# Reading a nanobody's interface with a Mur ligase domain protein

The target is a Mur ligase C-terminal domain-containing protein from Bacteroidota. The site spans helices, a strand and adjoining loops.

Target sequence: MLKVKNVLYINDSKATNVNSTWYALESMTTPVIWIAGGKDKGNDYTPLFDLVKEKVRAIICLGADNTKLRNVFGNLVEEMYDTHSAEEAVKIAYNIAQPGETVLLSPACASFDLFKNYEERGRLFKEAVKKL

Starting nanobody: QVQLQESGGGLVQPGGSLRLSCAASGFTISNYQMSWVRQAPGEGREWVSDIYIKLGLTFYADSVKGRFTIARDNVKNTLYLLMDSLKSDDTAVYYCARHPINSKVRGEVGEHWGQGTQVTVSS

Predicted complex (target, then binder):
Amino acid sequence: MLKVKNVLYINDSKATNVNSTWYALESMTTPVIWIAGGKDKGNDYTPLFDLVKEKVRAIICLGADNTKLRNVFGNLVEEMYDTHSAEEAVKIAYNIAQPGETVLLSPACASFDLFKNYEERGRLFKEAVKKL
Amino acid sequence: QVQLQESGGGLVQPGGSLRLSCAASGFTISNYQMSWVRQAPGEGREWVSDIYIKLGLTFYADSVKGRFTIARDNVKNTLYLLMDSLKSDDTAVYYCARHPINSKVRGEVGEHWGQGTQVTVSS
């Protein structure tokens, strides 16, 4: 957990399924820039809809193919971005986040489309945040 | 009607340069995230570069970093890929793509792709 210019960056890369992301989003108390995506194996995102409408200001898709996330969440948030590396996702988040907001990496998906494993995804996210 | 048309591909020797163009119609590129993607024969699509025109940000795959430059001309509504120091591994069909930033506007959800332009790097 790192703070940069009064924006909180939370690394929850271990959230490889919808259930884990539900708990992460439910616990958020400030507006969220949500970094999501990866390898989807038939996820049902319906449990997240109300939390996303309530708490998520923008979605940053981090995955090789972000089509499903766009189809599912495209009408629930004002902004969505497609990114293909942790560096890109963090840099976009830094540019759009406002003081008092939270950037949350809680992907709801396995990581092996872009990363070796979720530990690498989390490490590269943290490294990118430190370089801000 | 949203359309993307790539051009500028061709046959070039190793070490050579090319400029690819992506002419956009039916939308204003400055309002969108744009990218280049390539596909070599018998392989899946490989991301090459993203540009976020409103944010002033560009990103590149490691395989092309330092050799390729993504650029745009907002007046001509055209995206470019400037390719230098070309290698045989760069041989592929190159596609440009549009990604909507604002997902609540109908017709702006999802990616739009061009037909592609062939780049062949061979001696």
């Amino acid at each position: 957990m790192l703070k940069v210019k009064n924006v909180l960056y939370i690394n929850d890369s271990k959230a490889t399924n919808v259930n884990s992301t539900w708990y992460a989003l439910e616990s958020m108390t400030t507006p969220v820039i949500w970094i999501a995506g990866g390898k989807d194996k038939g996820n049902d995102y319906t449990p997240l809809f109300d939390l996303v409408k309530e708490k998520v200001r923008a979605i940053i898709c981090l995955g090789a193919d972000n089509t499903k996330l766009r189809n599912v969440f495209g009408n629930l948030v004002e902004e969505m971005y497609d990114t293909h590396s942790a560096e890109e996702a963090v840099k976009i988040a830094y540019n759009i986040a406002q003081p008092g907001e939270t950037v949350l990496l809680s992907p709801a998906c396995a990581s092996f489309d872009l990363f070796k494993n979720y530990e690498e995804r989390g490490r590269l996210f943290k490294e990118a945040v430190k370089k801000l | 009607q949203v359309q993307l048309q790539e051009s500028g591909g061709g046959l070039v020797q190793p070490g050579g340069s090319l400029r690819l163009s992506c002419a956009a119609s039916g939308f204003t590129i400055s309002n969108y995230q744009m990218s280049w993607v390539r596909q070599a024969p018998g392989e899946g699509r490989e991301w090459v570069s993203d540009i976020y025109i409103k944010l002033g940000l560009t990103f590149y795959a490691d395989s092309v970093k330092g050799r390729f430059t993504i650029a745009r001309d907002n007046v001509k509504n055209t995206l470019y890929l400037l390719m230098d120091s070309l290698k045989s591994d760069d041989t592929a069909v190159y596609y440009c793509a549009r990604h909507p930033i604002n997902s609540k506007v109908r017709g702006e959800v999802g990616e739009h792709w061009g037909q592609g332009t062939q780049v062949t790097v061979s001696s």

All structures and binding outcomes here are computer predictions, not measurements. Each design modifies the baseline, the best variant so far. Numbering runs sequentially along each chain, without an antibody scheme. Below, residues numbered 70 to 96 are the target's, and all others are the binder's.

## Tyr52 to Arg, Ser103 to Asn

How do these swaps in the CDR2 and CDR3 loops fare?

Predicted binding is far weaker. Tyr52 lay against target Tyr81, Glu88 and Ile92, a partly hydrophobic patch that may suit arginine poorly. No reliable complex emerges to check this.

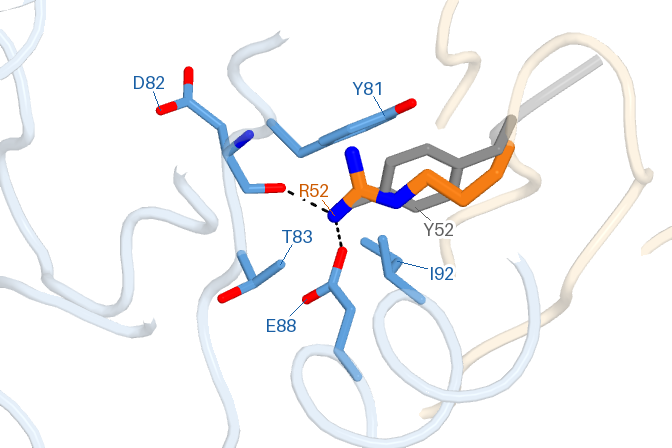
Tyr52 to Arg (old side chain gray, new orange) near target Tyr81, Glu88 and Ile92 (blue). Dashes in these pictures mark polar contacts in a single prediction; the text goes by what most predictions agree on, which may be fewer bonds.

## Tyr52 to Phe, Ser103 to Val

What if both positions lose their hydroxyls?

This design is expected to be a stronger binder and becomes the baseline. Phe52 keeps tyrosine's packing without its hydrogen bonds to target Asp82 and Glu88, suggesting that the ring matters most. Val103 only grazes Glu78 but may contribute.

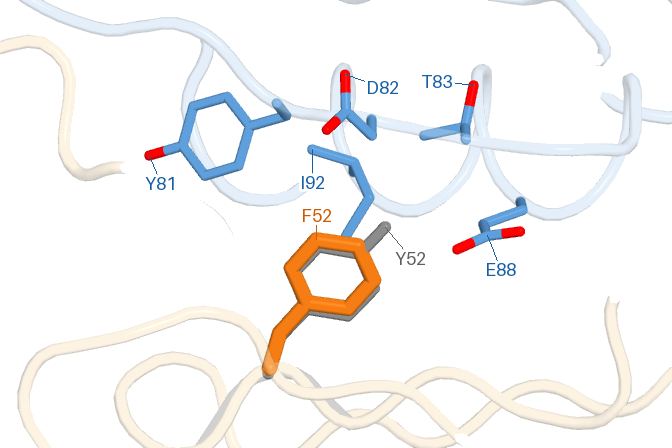
Tyr52 to Phe beside target Tyr81, Asp82, Glu88 and Ile92.

## Asp50 to Arg, Phe59 to Tyr

What follows a charge reversal and an added hydroxyl?

Predicted binding is much weaker. Asp50 hydrogen-bonded to target His84 beside Glu88. Arginine should complement that acid but may be too long, although the modelled complex is too uncertain to tell.

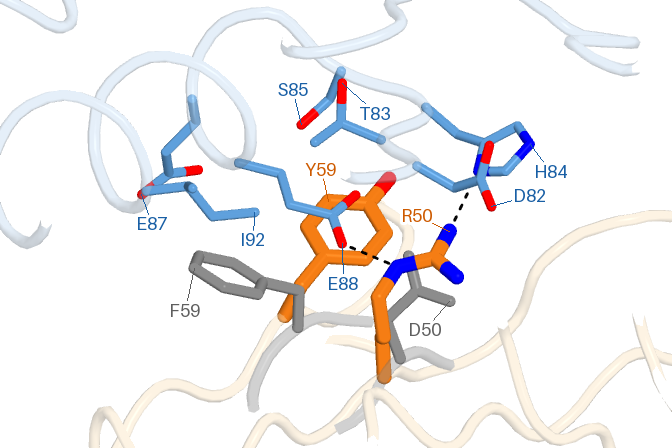
Asp50 to Arg and Phe59 to Tyr near target His84 and Glu88.

## Asp50 to His, Arg106 to Ser, Glu111 to Val

Does replacing three charged residues matter?

Yes, predicted binding is stronger, and all three swaps carry forward. His50 keeps the bond to target His84, while removing acids near Glu88 and Asp82 plausibly eases repulsion. Position 106 makes no lasting contact, but binder Val109 now meets Arg70.

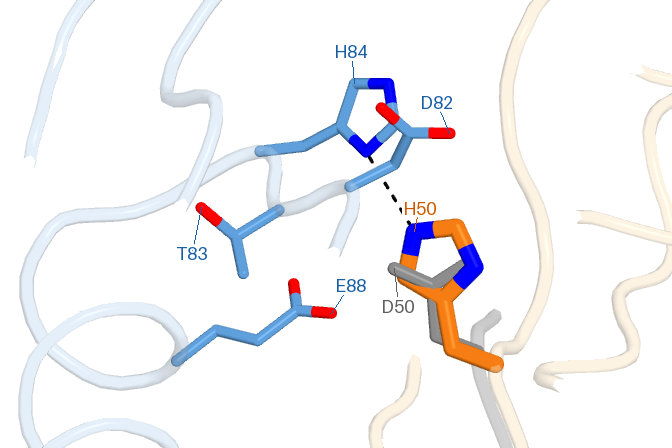
Asp50 to His beside target His84 and Glu88.

## Gln33 to Tyr, His50 to Arg, His99 to Asn

What does one swap in each CDR do?

A far weaker binder is expected, with no dependable placement. The old residues hydrogen-bonded to target Asp82 and His84. Arg50 is again suspect, though never tested alone.

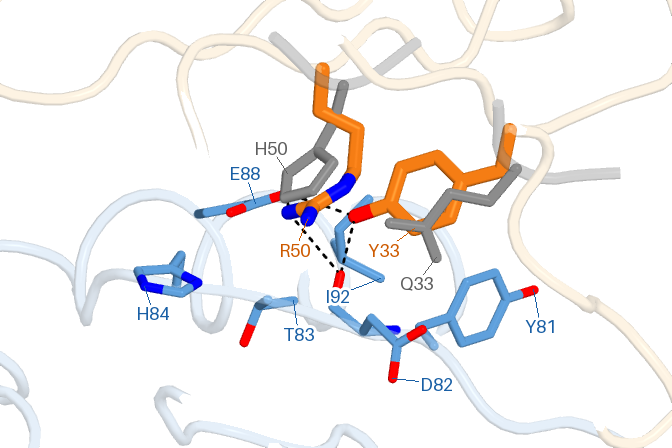
His50 to Arg and Gln33 to Tyr near target Asp82 and His84.

## Leu57 to Ile, Phe59 to Asp, Pro100 to Gln

How does this more polar design compare?

Predicted binding is about the same, so the baseline stays. Ile57 takes over Phe59's packing on target Lys91 and Ile92, perhaps offsetting the new acid near Glu88. Gln100 preserves the backbone bond to Arg70.

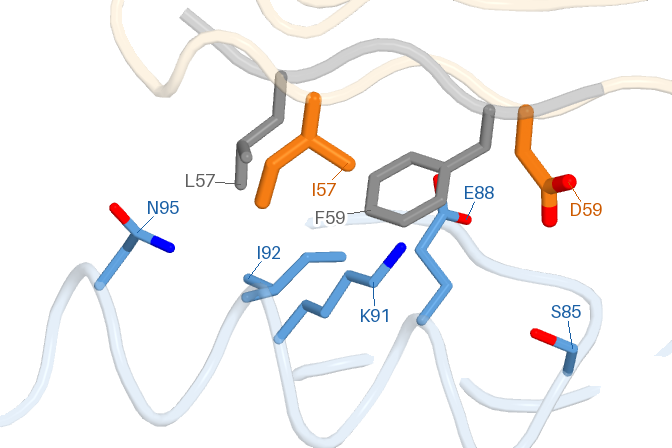
Leu57 to Ile and Phe59 to Asp near target Glu88, Lys91 and Ile92.

## Phe52 to His, Ile101 to Arg

What happens when two hydrophobic residues turn polar?

The design is expected to bind far more weakly. His52 bonds to target Glu88 but leaves Tyr81. Arg101 gives up isoleucine's strand packing and backbone bond to Met80, probably loosening CDR3.

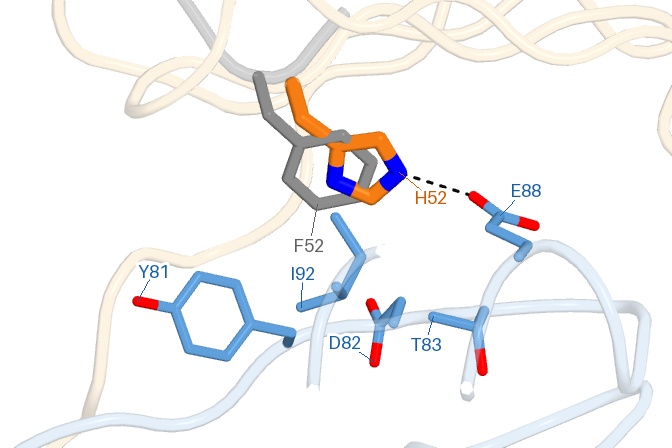
Phe52 to His near target Tyr81, Glu88 and Ile92.

## His99 to Tyr, Asn102 to Arg, Val109 to Glu

How does CDR3 take a larger ring and two charges?

Predicted binding is weaker. Arg102 gains a salt bridge to target Glu79, apparently too little to repay the loss of His99's hydrogen bond to Asp82 and Val109's hold on Arg70 and Gly74.

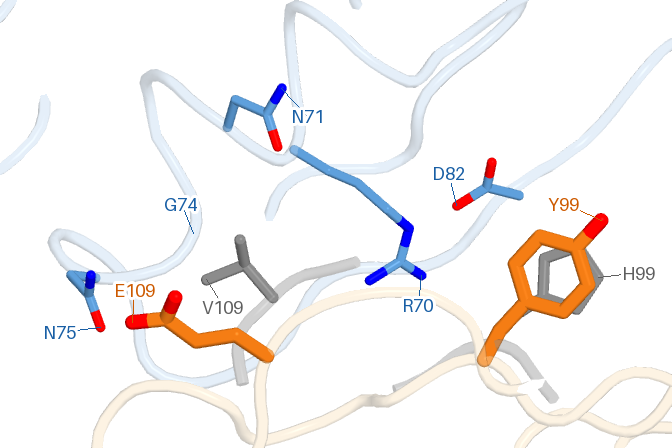
Val109 to Glu and His99 to Tyr near target Arg70, Gly74 and Asp82.

## His99 to Trp, Pro100 to Tyr, Asn102 to Lys

What about two bulky rings and a lysine?

A much weaker binder is predicted. Trp99 rests on target Arg70 and Asp82 without histidine's hydrogen bond, Tyr100 keeps its backbone bond, and Lys102 pairs with Glu79. These contacts do not explain so large a drop.

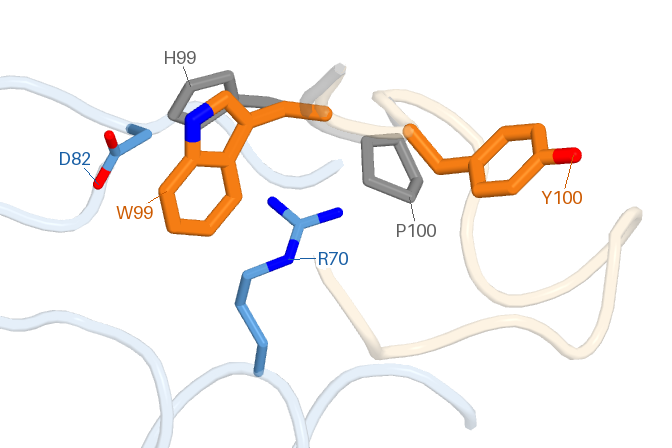
His99 to Trp and Pro100 to Tyr beside target Arg70 and Asp82.

## Leu55 to Tyr, Ile101 to Trp, Val109 to Glu

What comes of replacing three aliphatic side chains?

Predicted binding weakens sharply. Tyr55 adds a hydrogen bond to target Tyr81, but Trp101 loses the Met80 backbone bond and Glu109 leaves Arg70. The CDR3 losses probably dominate.

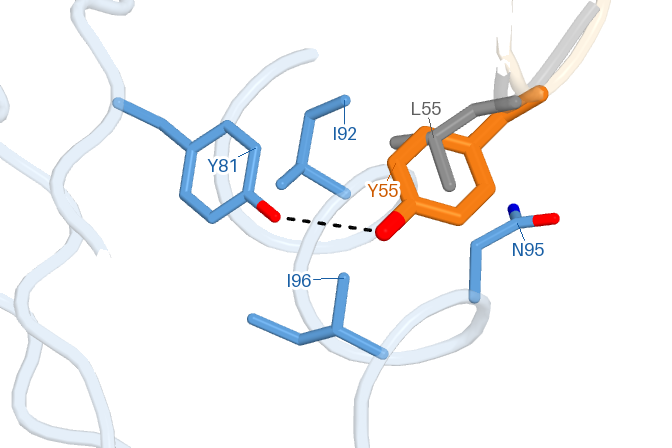
Leu55 to Tyr near target Tyr81, Asn95 and Ile96.

## Asn31 to Gly, His99 to Tyr, Val109 to Glu

How do two earlier swaps fare with a new partner?

Binding is predicted to be far weaker. The hydrogen bonds from His99 to target Asp82 and from Val109 to Arg70 vanish again. Position 31 has no stable contact, so its role is unclear.

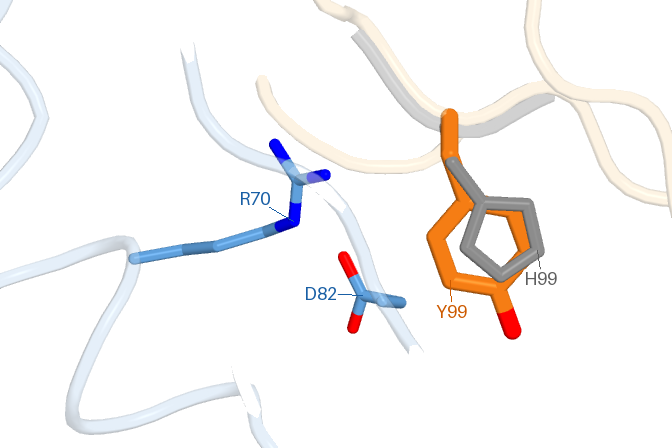
His99 to Tyr beside target Arg70 and Asp82.

## His50 to Asp, His99 to Phe

What if these two histidines go?

A stronger binder is expected, and it becomes the baseline. Phe99 trades the hydrogen bond to target Asp82 for added packing on Arg70, while binder Val103 gains a backbone bond to Glu78. Asp50 still bonds to His84. Better CDR3 seating may outweigh renewed repulsion from Glu88.

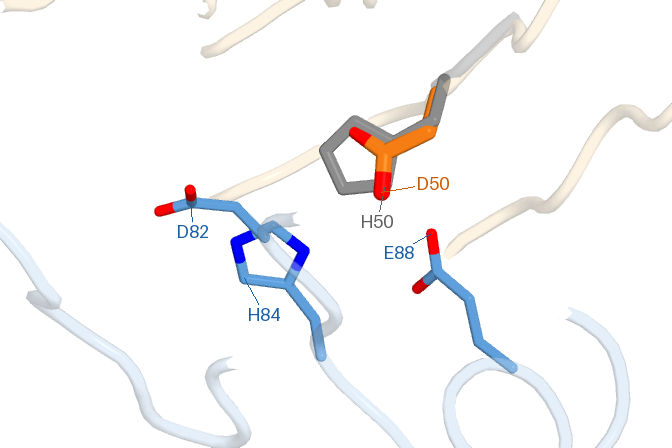
His50 to Asp beside target His84 and Glu88.

## Phe99 to Gly, Val103 to Pro

How does altering backbone flexibility play out?

Predicted binding is far weaker. Glycine has no side chain to cover target Arg70 and Asp82. Proline, which lacks an amide hydrogen, loses the backbone bond to Glu78. Both losses could matter.

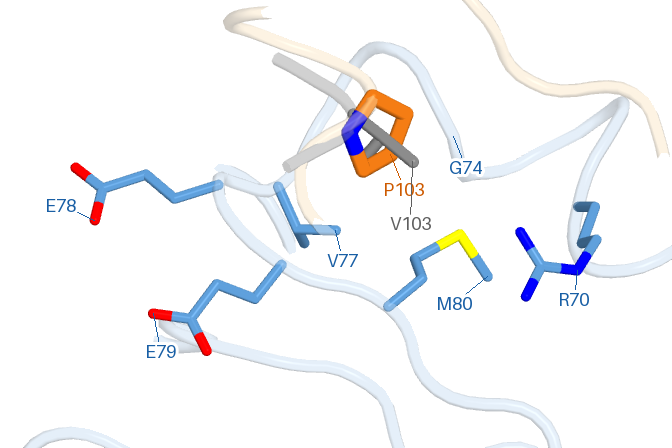
Val103 to Pro near target Gly74, Glu78 and Met80.

## Leu55 to Ile, Ile101 to Trp

What do shifted branching and extra bulk bring?

This is expected to be a much weaker binder. Ile55 pulls back from target Asn95 and Ile96, and the backbone bonds to Met80 and Glu78 both disappear. Tryptophan seems too large for the strand-side position.

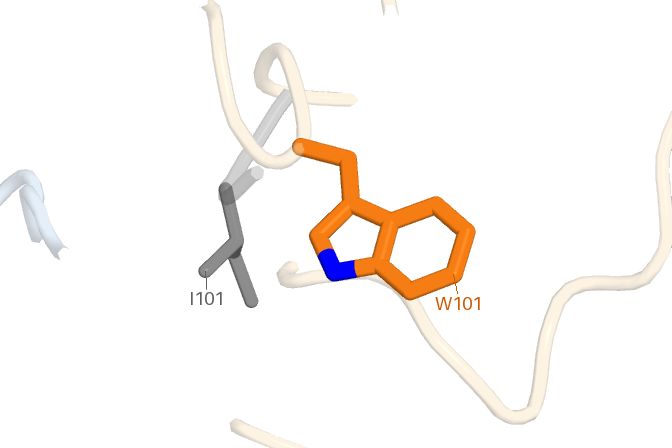
Ile101 to Trp, with the old binder overlaid on the new pose and no target residue near enough to draw.

## Phe52 to Pro, Lys104 to His

Where does this pair rank?

It falls far below the baseline in predicted binding. Pro52 loses the ring's packing on target Tyr81, and His104 keeps Glu78 but not Val77. The nanobody also shifts, suggesting that Phe52 helps position it.

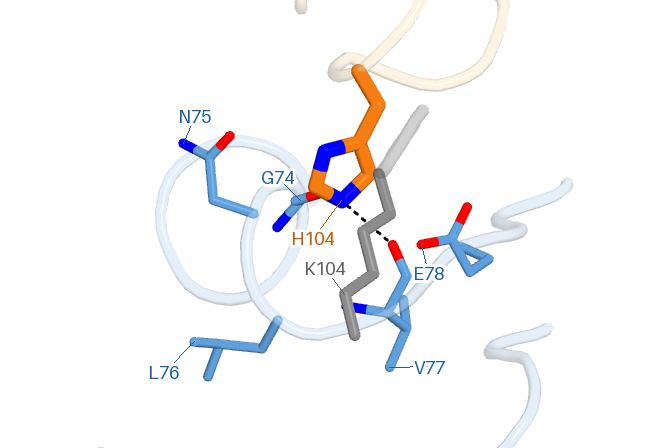
Lys104 to His near target Val77 and Glu78.

## Phe99 to Gln, Val103 to His

How do polar side chains serve here?

Much weaker binding is predicted. Gln99 touches target Asp82 but loses Arg70. His103 leaves the strand for a hydrogen bond to Asn75, apparently a poor exchange.

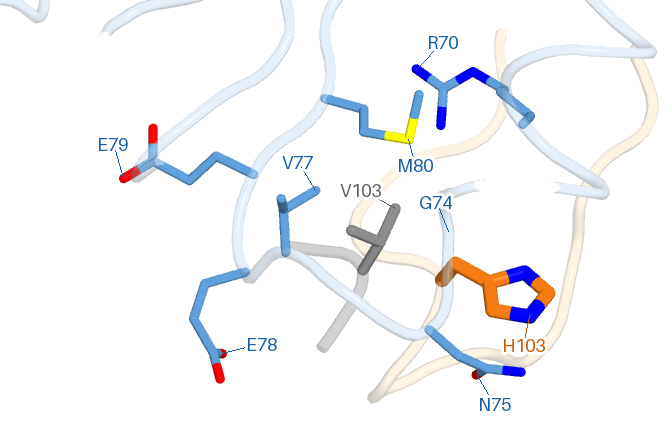
Val103 to His near target Gly74, Asn75 and Glu78.

## Asp50 to Glu, Phe59 to Thr

What if one side chain lengthens and another shrinks?

The result is expected to be a far weaker binder. Glu50 retains the bond to target His84. Thr59 bonds to Glu88 but loses Lys91 and Ile92, so missing ring packing is a plausible cause.

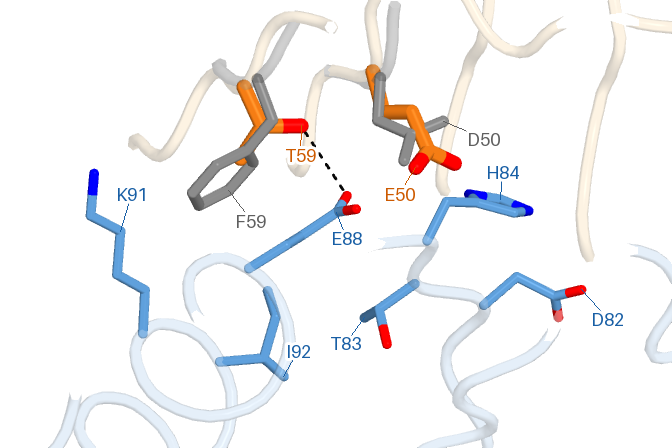
Asp50 to Glu and Phe59 to Thr near target His84, Glu88 and Lys91.

## Asp50 to Val, Pro100 to Asp, Lys104 to Asn

What does redistributing charge do?

Predicted binding becomes much weaker. Val50 cannot hydrogen-bond to target His84, and Asn104 lets go of Val77 and Glu78. Asp100 keeps its backbone bond to Arg70, but binder Val109 loses its own. Any of these losses may contribute.

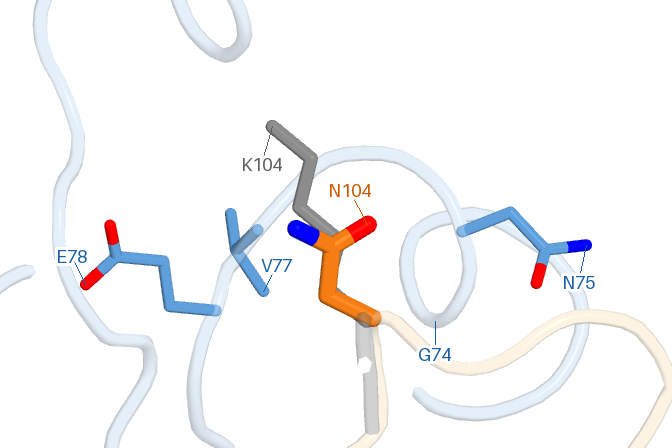
Lys104 to Asn near target Val77 and Glu78.

## What this target wants

The best design is the baseline reached with His50 to Asp and His99 to Phe, and it is expected to be a far stronger binder than the start. Overall it carries Tyr52 to Phe, His99 to Phe, Ser103 to Val, Arg106 to Ser and Glu111 to Val.

Final nanobody: QVQLQESGGGLVQPGGSLRLSCAASGFTISNYQMSWVRQAPGEGREWVSDIFIKLGLTFYADSVKGRFTIARDNVKNTLYLLMDSLKSDDTAVYYCARFPINVKVSGEVGVHWGQGTQVTVSS

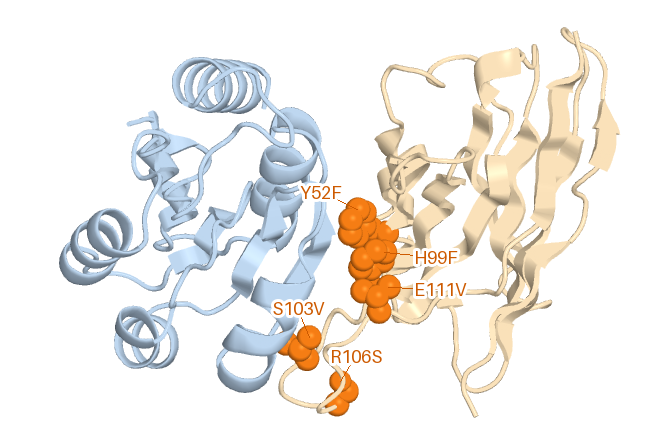
The final complex, with the target pale blue, the binder pale orange and side chains that differ from the start as orange spheres.

Because swaps came in groups, preferences at single positions are inferences. In CDR2, the predictions favor hydrophobic packing: Phe52 on target Tyr81 and Ile92, Leu55 on Asn95 and Ile96, and Phe59 on Lys91 and Ile92, unless a neighbor covers that patch. Position 50 suits a compact hydrogen-bonding partner for His84, either Asp or His.

In CDR3, they favor Phe99 against target Arg70 and Asp82, with modest aliphatic residues, Ile101 and Val103, whose backbones bond to Met80 and Glu78. Binder Lys104 and Val109 add contacts at Glu78 and Arg70, while Gln33 in CDR1 holds Asp82.

The predictions disfavor designs with arginine at 50, no hydrophobic aromatic ring at 52, bulky residues at 101 or glutamate at 109. New salt bridges and side-chain hydrogen bonds seldom appear to repay lost packing and backbone pairing.